The binder covers a surface made mostly of beta strands and nearby loops on its target, an IrrE N-terminal-like domain-containing protein. Every structure and outcome here comes from computer prediction, and nothing is measured.

Target sequence: MYYSDVEKFVEVLYKQLNIQTPAELSISAIAQALNIEIIYAASVSMRIDNYIVLPNTSQQNIWQCFGHELCHYFFHEGDQRFMHSLFVDLQENQANHFAYHFCIPTFMLDQLHIENVYDILQHFPVEFSFALHRLEMYHNNHFSLYEKTASYLTG

Starting minibinder, 69 residues: PSPERRSEIYRQLIDVLIAAAGGDIDDPELRRILARPTITRDDVLRVLQILSRASGLDFVFDGDPPPVQ

Predicted complex (target, then binder):
């Protein structure tokens, strides 16, 4: 298996939701299937229990924020307002990492034969800098896979 | 969850929403809602309407009808 733990989790999640293509990506549909209630509130991105609060901004920022908060829903207990700042930073870093993979899943990139950042922007509602970083992550995994495969062939 | 636990969740949610509206919302109806022993989803909906009016920003549940009309 060449997928990381987060990539495997995201693939399994989307399979359980019967979502296979970028056109099927929908905050309302995903939240409904997960028993999450969404509130749009001007300037806030936050998760409280089964409620996710999202900002009233661009479609791209909203989708990215949803992926970020969904990580908190799945993996982070407690109220960050009462946590040590280093622990909050760790959780936020995890959520950012999760958002890249949730918003732009590896298995969808594999199916679409993505070559450049504009291919990502064509299929996924994300910001340019977000897509560029995701492409770099994707290429790093792809390069690693090449090295592993090449080792088998030469070894 | 129990009605008490759900009410606690709603109080936490309202705290976040007030901060999002800029804080320092001085509204008599908001004070009355927060003084209630139990906060309901309808109370949260009403809070969203109050905060939208007070801040000029949109606060809505996804998929709910607009609070007016």
């Amino acid at each position: 298996m060449y997928y990381s733990d987060v990539e495997k989790f995201v693939e399994v999640l989307y399979k359980q939701l019967n979502i296979q293509t970028p056109a099927e990506l929908s905050i309302s549909a995903i939240a409904q299937a997960l028993n999450i209630e969404i509130i749009y509130a001007a300037s806030v991105s936050m998760r409280i229990d089964n409620y996710i609060v999202l900002p009233n901004t661009s479609q791209q920022n909203i989708w990215q924020c949803f992926g970020h908060e969904l990580c908190h829903y799945f993996f982070h207990e407690g109220d960050q307002r009462f946590m040590h700042s280093l622990f909050v930073d760790l959780q936020e870093n995890q959520a950012n990492h999760f958002a890249y993979h949730f918003c732009i899943p590896t298995f969808m990139l594999d199916q679409l034969h993505i070559e450049n950042v504009y291919d990502i922007l064509q299929h996924f509602p994300v910001e340019f800098s977000f897509a560029l970083h995701r492409l770099e992550m994707y290429h790093n995994n792809h390069f690693s896979l090449y090295e592993k495969t090449a080792s088998y062939l030469t070894g | 969850p129990s009605p008490e636990r759900r009410s606690e969740i709603y109080r936490q949610l309202i705290d976040v929403l007030i901060a999002a509206a800029g804080g320092d919302i001085d509204d008599p109806e908001l004070r009355r809602i927060l003084a209630r022993p139990t906060i309901t989803r309808d109370d949260v909906l009403r809070v969203l309407q109050i905060l939208s009016r007070a801040s000029g920003l949109d606060f809505v549940f996804d998929g709910d009808p607009p609070p007016v009309q």

The binder's first helix lies across target residues Val44, Met46, Ile48 and Tyr51, while its short strand and flanking loops pair with the target's backbone at Ile38, Tyr40 and Ala42. Each variant makes one swap in the binder and is compared with the parent, the best design so far.

Q: Does phenylalanine in place of Asp62 undermine what the parent already does well?

A: Yes, predicted binding suffers badly. Asp62, just past the binder's strand, hydrogen-bonds to target Ser28, pairs with the Ile38 backbone and rests against Ile38 and Tyr40. The variant has no reliable placement, perhaps because a phenyl ring cannot form the bond to serine. Aspartate stays.

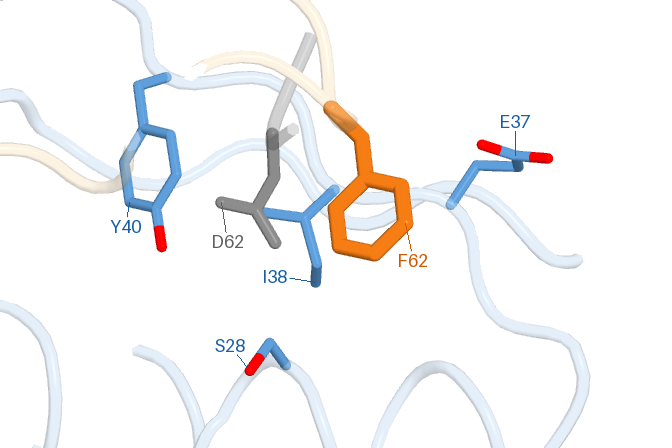
Phenylalanine (orange) in place of Asp62 (gray), with target Ser28, Glu37, Ile38 and Tyr40 in blue. Only one of the repeated predictions is pictured each time, with dashes for its possible hydrogen bonds; the text follows the consensus of the predictions, so the two can differ.

Q: Evaluate lysine in place of Arg36: better binder, worse binder, or equivalent?

A: About equivalent, by prediction. Neither residue makes lasting contact with the target from this loop. Elsewhere, binder Leu57 loses touch with target Ala42, at no apparent cost. The parent stands.

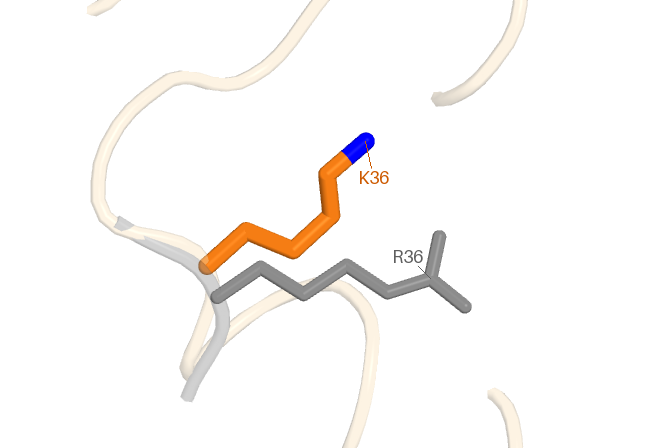
Lysine in place of Arg36, with no target residue close enough to draw.

Q: How does leucine in place of Asp15 look for binding?

A: Poor; modelled binding deteriorates sharply. Asp15, in the first helix, forms a salt bridge with target Arg81. Leucine has no charge to offer, which may explain why the complex becomes uncertain. The swap is dropped.

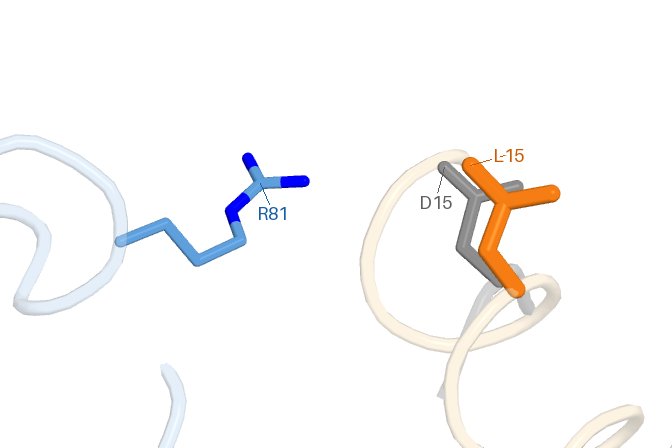
Leucine in place of Asp15, beside target Arg81.

Q: Does the variant with valine in place of Phe59 hold the target more tightly?

A: Seemingly not; its predicted grip loosens greatly. Phe59, on the binder's strand, leans on target Ala41. The much smaller valine probably leaves a gap, and no convincing bound arrangement emerges. Phenylalanine stays.

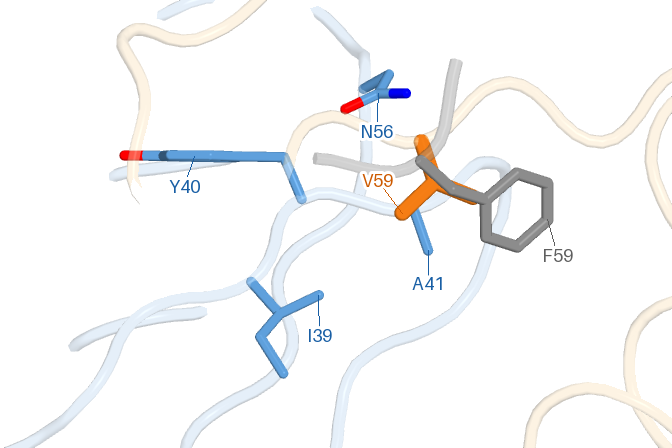
Valine in place of Phe59, near target Ile39, Tyr40, Ala41 and Asn56.

Q: Suppose tyrosine stands in place of Asp62. What happens to binding?

A: It is expected to weaken severely, and the binder's position becomes doubtful. Tyrosine can hydrogen-bond, but its hydroxyl sits beyond a bulky ring, probably too far out to reproduce aspartate's bond to target Ser28. The parent is unchanged.

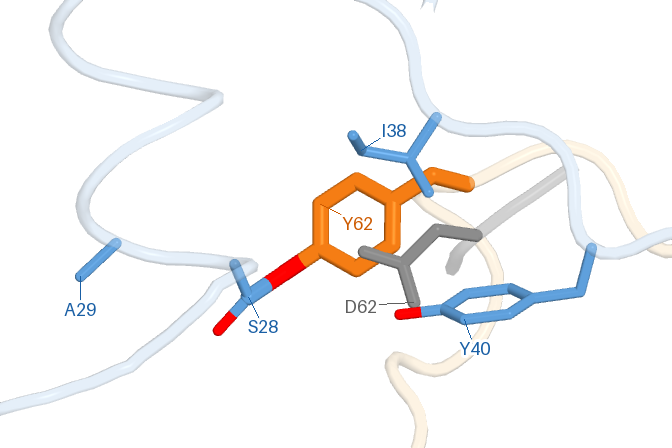
Tyrosine in place of Asp62, near target Ser28, Ala29, Ile38 and Tyr40.

Q: Does isoleucine in place of Leu13 undermine the parent's hold?

A: Yes, heavily, in the prediction. From the first helix, Leu13 nestles among target Ile39, Ile48 and Tyr51, whereas the variant finds no dependable fit. Isoleucine is equally large and greasy but branches nearer the backbone, so shape is the likely problem. Leucine stays.

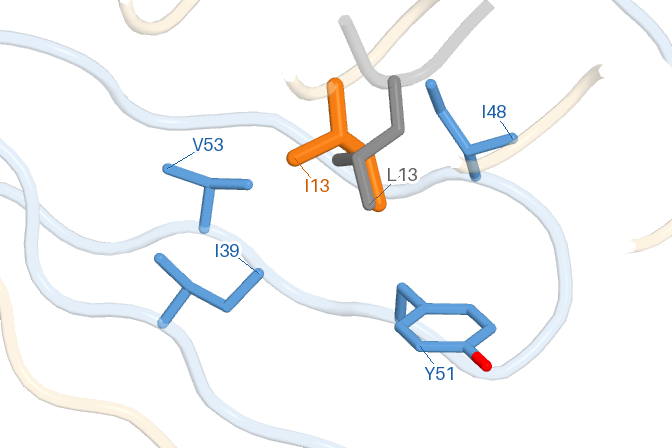
Isoleucine in place of Leu13, among target Ile39, Ile48, Tyr51 and Val53.

Q: Evaluate lysine in place of the binder's Ile39: better, worse, or equivalent?

A: A better binder, as computed. Neither side chain steadily touches the target from this loop, and binder Tyr10 loses its hydrogen bond to target Tyr51, so the contacts do not explain the gain. This variant becomes the parent.

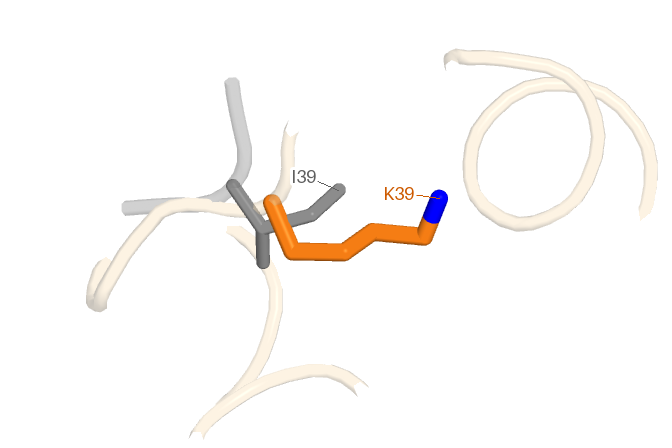
Lysine in place of binder Ile39, with no target residue near enough to show.

Q: With Lys39 present, how does lysine in place of Arg36 look?

A: Unremarkable, with predicted binding about unchanged. The loop keeps its positive charge, and neither residue engages the target. Arginine stays.

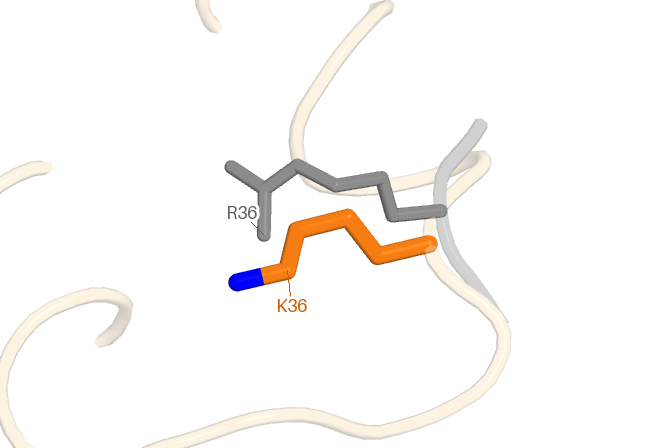
Lysine in place of Arg36, with no target residue in drawing range.

Q: Does the variant with lysine in place of Arg41 hold on more tightly?

A: Seemingly not; its modelled grip is far looser. Arg41, in the third helix, forms a salt bridge with target Glu37. Lysine keeps that bridge, but binder Asp62 loses its hydrogen bond to target Ser28. Charge alone appears insufficient, and arginine's broad, flat tip may set a geometry that lysine cannot. The swap is dropped.

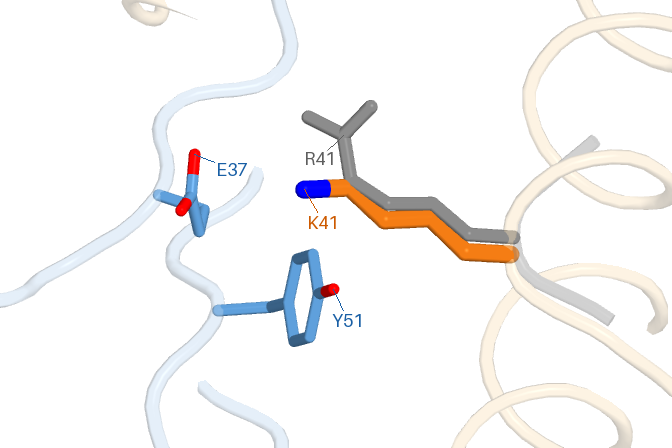
Lysine in place of Arg41, near target Glu37 and Tyr51.

Q: Suppose glutamate stands in place of Arg41. What happens to binding?

A: It is predicted to weaken drastically, leaving no trustworthy complex. Where arginine pairs with target Glu37, glutamate brings a second negative charge, which probably repels. The parent stands.

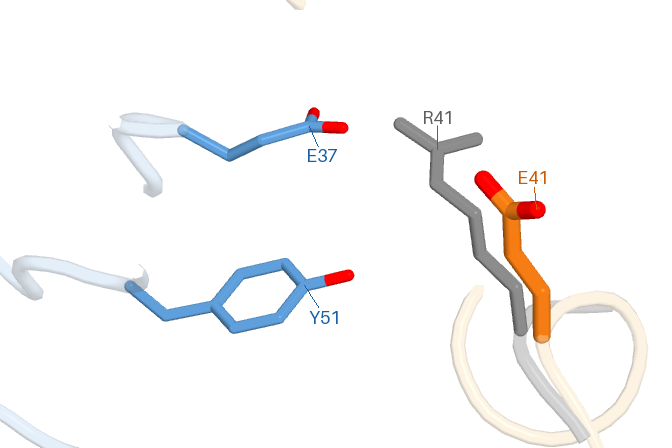
Glutamate in place of Arg41, laid onto the parent's pose, with target Glu37 and Tyr51.

Q: Does tyrosine in place of Phe59 undermine what the parent does well?

A: Yes, computed binding falls steeply. The ring that meets target Ala41 in the parent gains only a hydroxyl, yet the binder can no longer be placed with confidence. That polar addition may be hard to fit or bury. Phenylalanine stays.

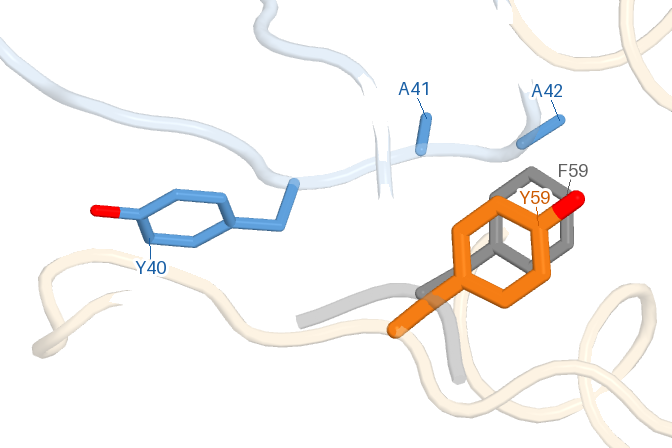
Tyrosine in place of Phe59, beside target Tyr40, Ala41 and Ala42.

Q: Evaluate isoleucine in place of Phe59: better, worse, or equivalent?

A: Far worse, by prediction, with no clear way of docking. Isoleucine is hydrophobic but lacks the flat ring. Together with valine and tyrosine, it suggests that the space by target Ala41 suits a plain aromatic side chain. The parent is unchanged.

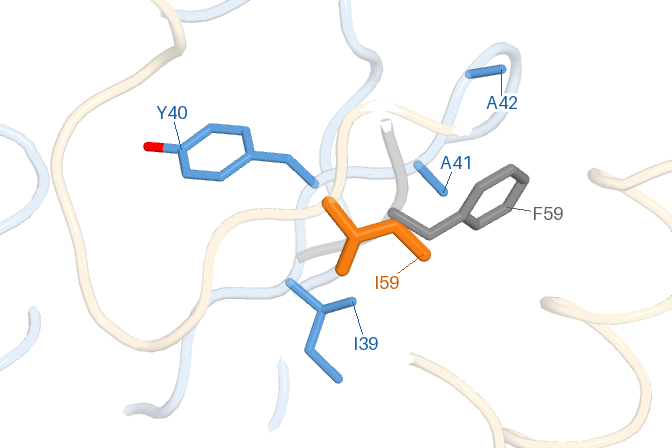
Isoleucine in place of Phe59, near target Ile39, Tyr40, Ala41 and Ala42.

Q: How does leucine in place of Asp58 look for binding?

A: Promising: predicted binding improves greatly. In the parent, Asp58, just before the strand, has a backbone hydrogen bond to target Asn56. Leucine instead lies against Asn56 and makes a backbone-to-backbone bond with target Ala42, one also seen in the starting design. Nonpolar packing may steady this end of the strand, although binder Val60 loses its packing against target Tyr40. This variant becomes the parent.

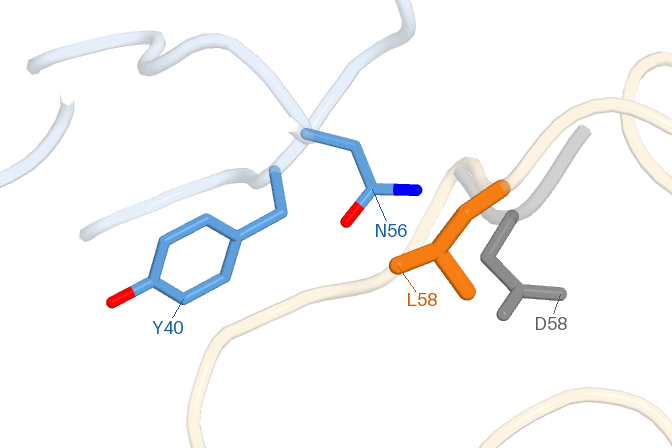
Leucine in place of Asp58, near target Tyr40 and Asn56.

Q: Does the variant with proline in place of Asp62 hold on more tightly?

A: Seemingly not; its computed grip slackens greatly, and its placement is unreliable. Proline has neither a polar side chain for target Ser28 nor a backbone NH for strand pairing, so the bond to target Ile38 may suffer too. Aspartate stays.

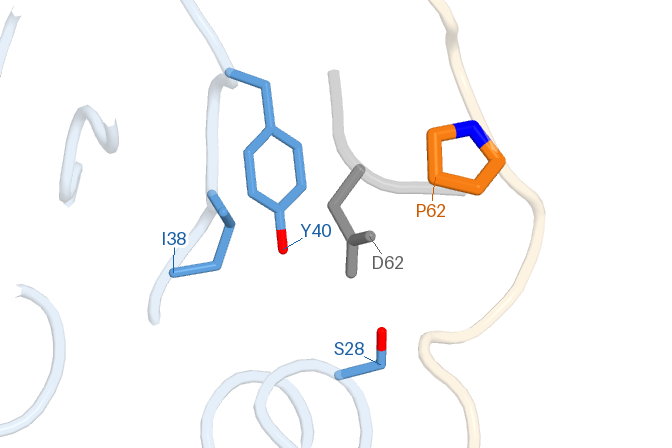
Proline in place of Asp62, laid onto the parent's pose, with target Ser28, Ile38 and Tyr40.

Q: Suppose tyrosine stands in place of Phe61. What happens to binding?

A: It is expected to become far weaker. Phe61 reaches from the strand to target Ile39 and Tyr51, while the variant yields no well-defined complex. A hydroxyl plausibly crowds this largely nonpolar patch or lacks a partner there. The swap is dropped.

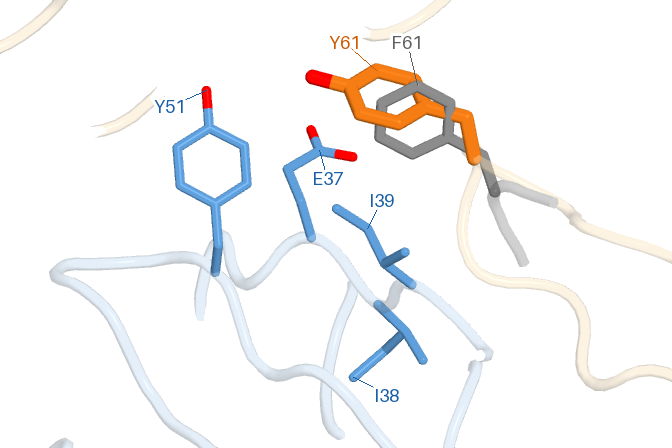
Tyrosine in place of Phe61, near target Glu37, Ile38, Ile39 and Tyr51.

Q: With Lys39 and Leu58 present, does lysine in place of Arg36 undermine the parent?

A: No, it keeps pace in the prediction. Again, neither residue has a regular partner on the target, so there is probably little to disturb. Arginine stays.

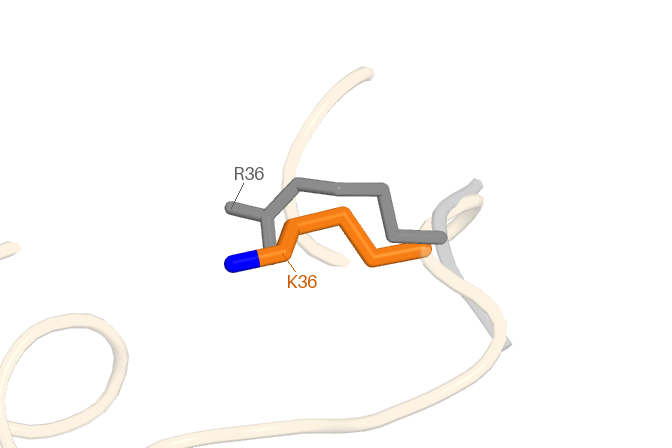
Lysine in place of Arg36, too far from the target for its residues to appear.

Q: Evaluate arginine in place of Leu45: better, worse, or equivalent?

A: Roughly equivalent, as modelled. This third-helix position has no persistent target contact before or after. Binder Phe59 picks up a contact with target Ala42, without evident benefit. The parent stands.

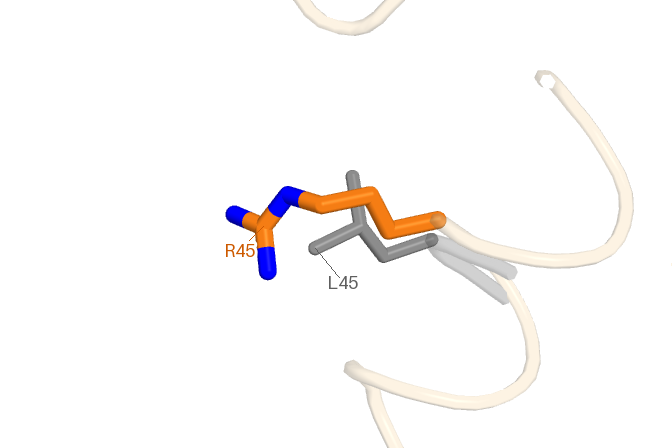
Arginine in place of Leu45, with no target residue close enough to show.

Q: How does threonine in place of Ser55 look for binding?

A: Unremarkable, with computed binding much the same. Neither small polar residue steadily engages the target from the end of the third helix. Binder Phe59 again gains contact with target Ala42, but the swap is not carried forward.

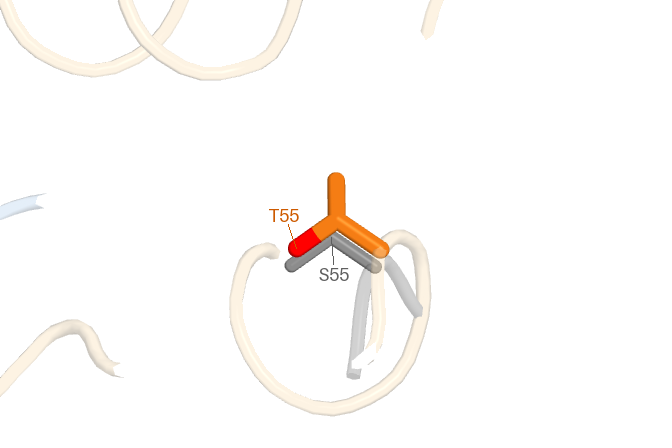
Threonine in place of Ser55, with no target residue near enough to draw.

The best design overall carries lysine in place of Ile39 and leucine in place of Asp58, and is predicted to bind far better than the start, with a confidently modelled interface.

Final sequence: PSPERRSEIYRQLIDVLIAAAGGDIDDPELRRILARPTKTRDDVLRVLQILSRASGLLFVFDGDPPPVQ

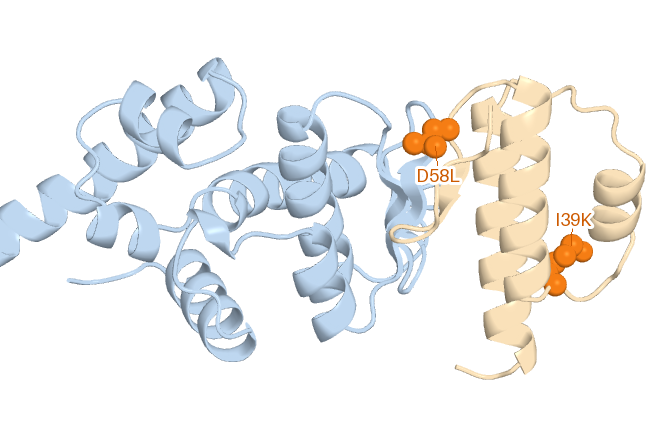
The whole final complex, with the target pale blue, the binder pale orange, and the changed side chains, Lys39 and Leu58, as orange spheres.

For this target, the predictions favor backbone pairing from binder positions 58, 60 and 62 to target Ala42, Tyr40 and Ile38. Along that stretch they prefer leucine over aspartate at 58, phenylalanine at 59 and 61, and aspartate at 62 to meet target Ser28. Beside it, they favor a hydrophobic helix face, with Leu13 against target Ile48 and Tyr51, and arginine at 41 opposite target Glu37. Aspartate beats leucine at binder position 15, although its salt bridge is absent from the final interface. Lysine at 39 helps for unclear reasons, while the swaps at 36, 45 and 55 matter little.

The predictions disfavor aromatic rings or proline at 62, branched aliphatic side chains at 59, and a negative charge at 41. They also warn against swaps that merely look conservative: isoleucine at 13, lysine at 41, and tyrosine at 59 or 61.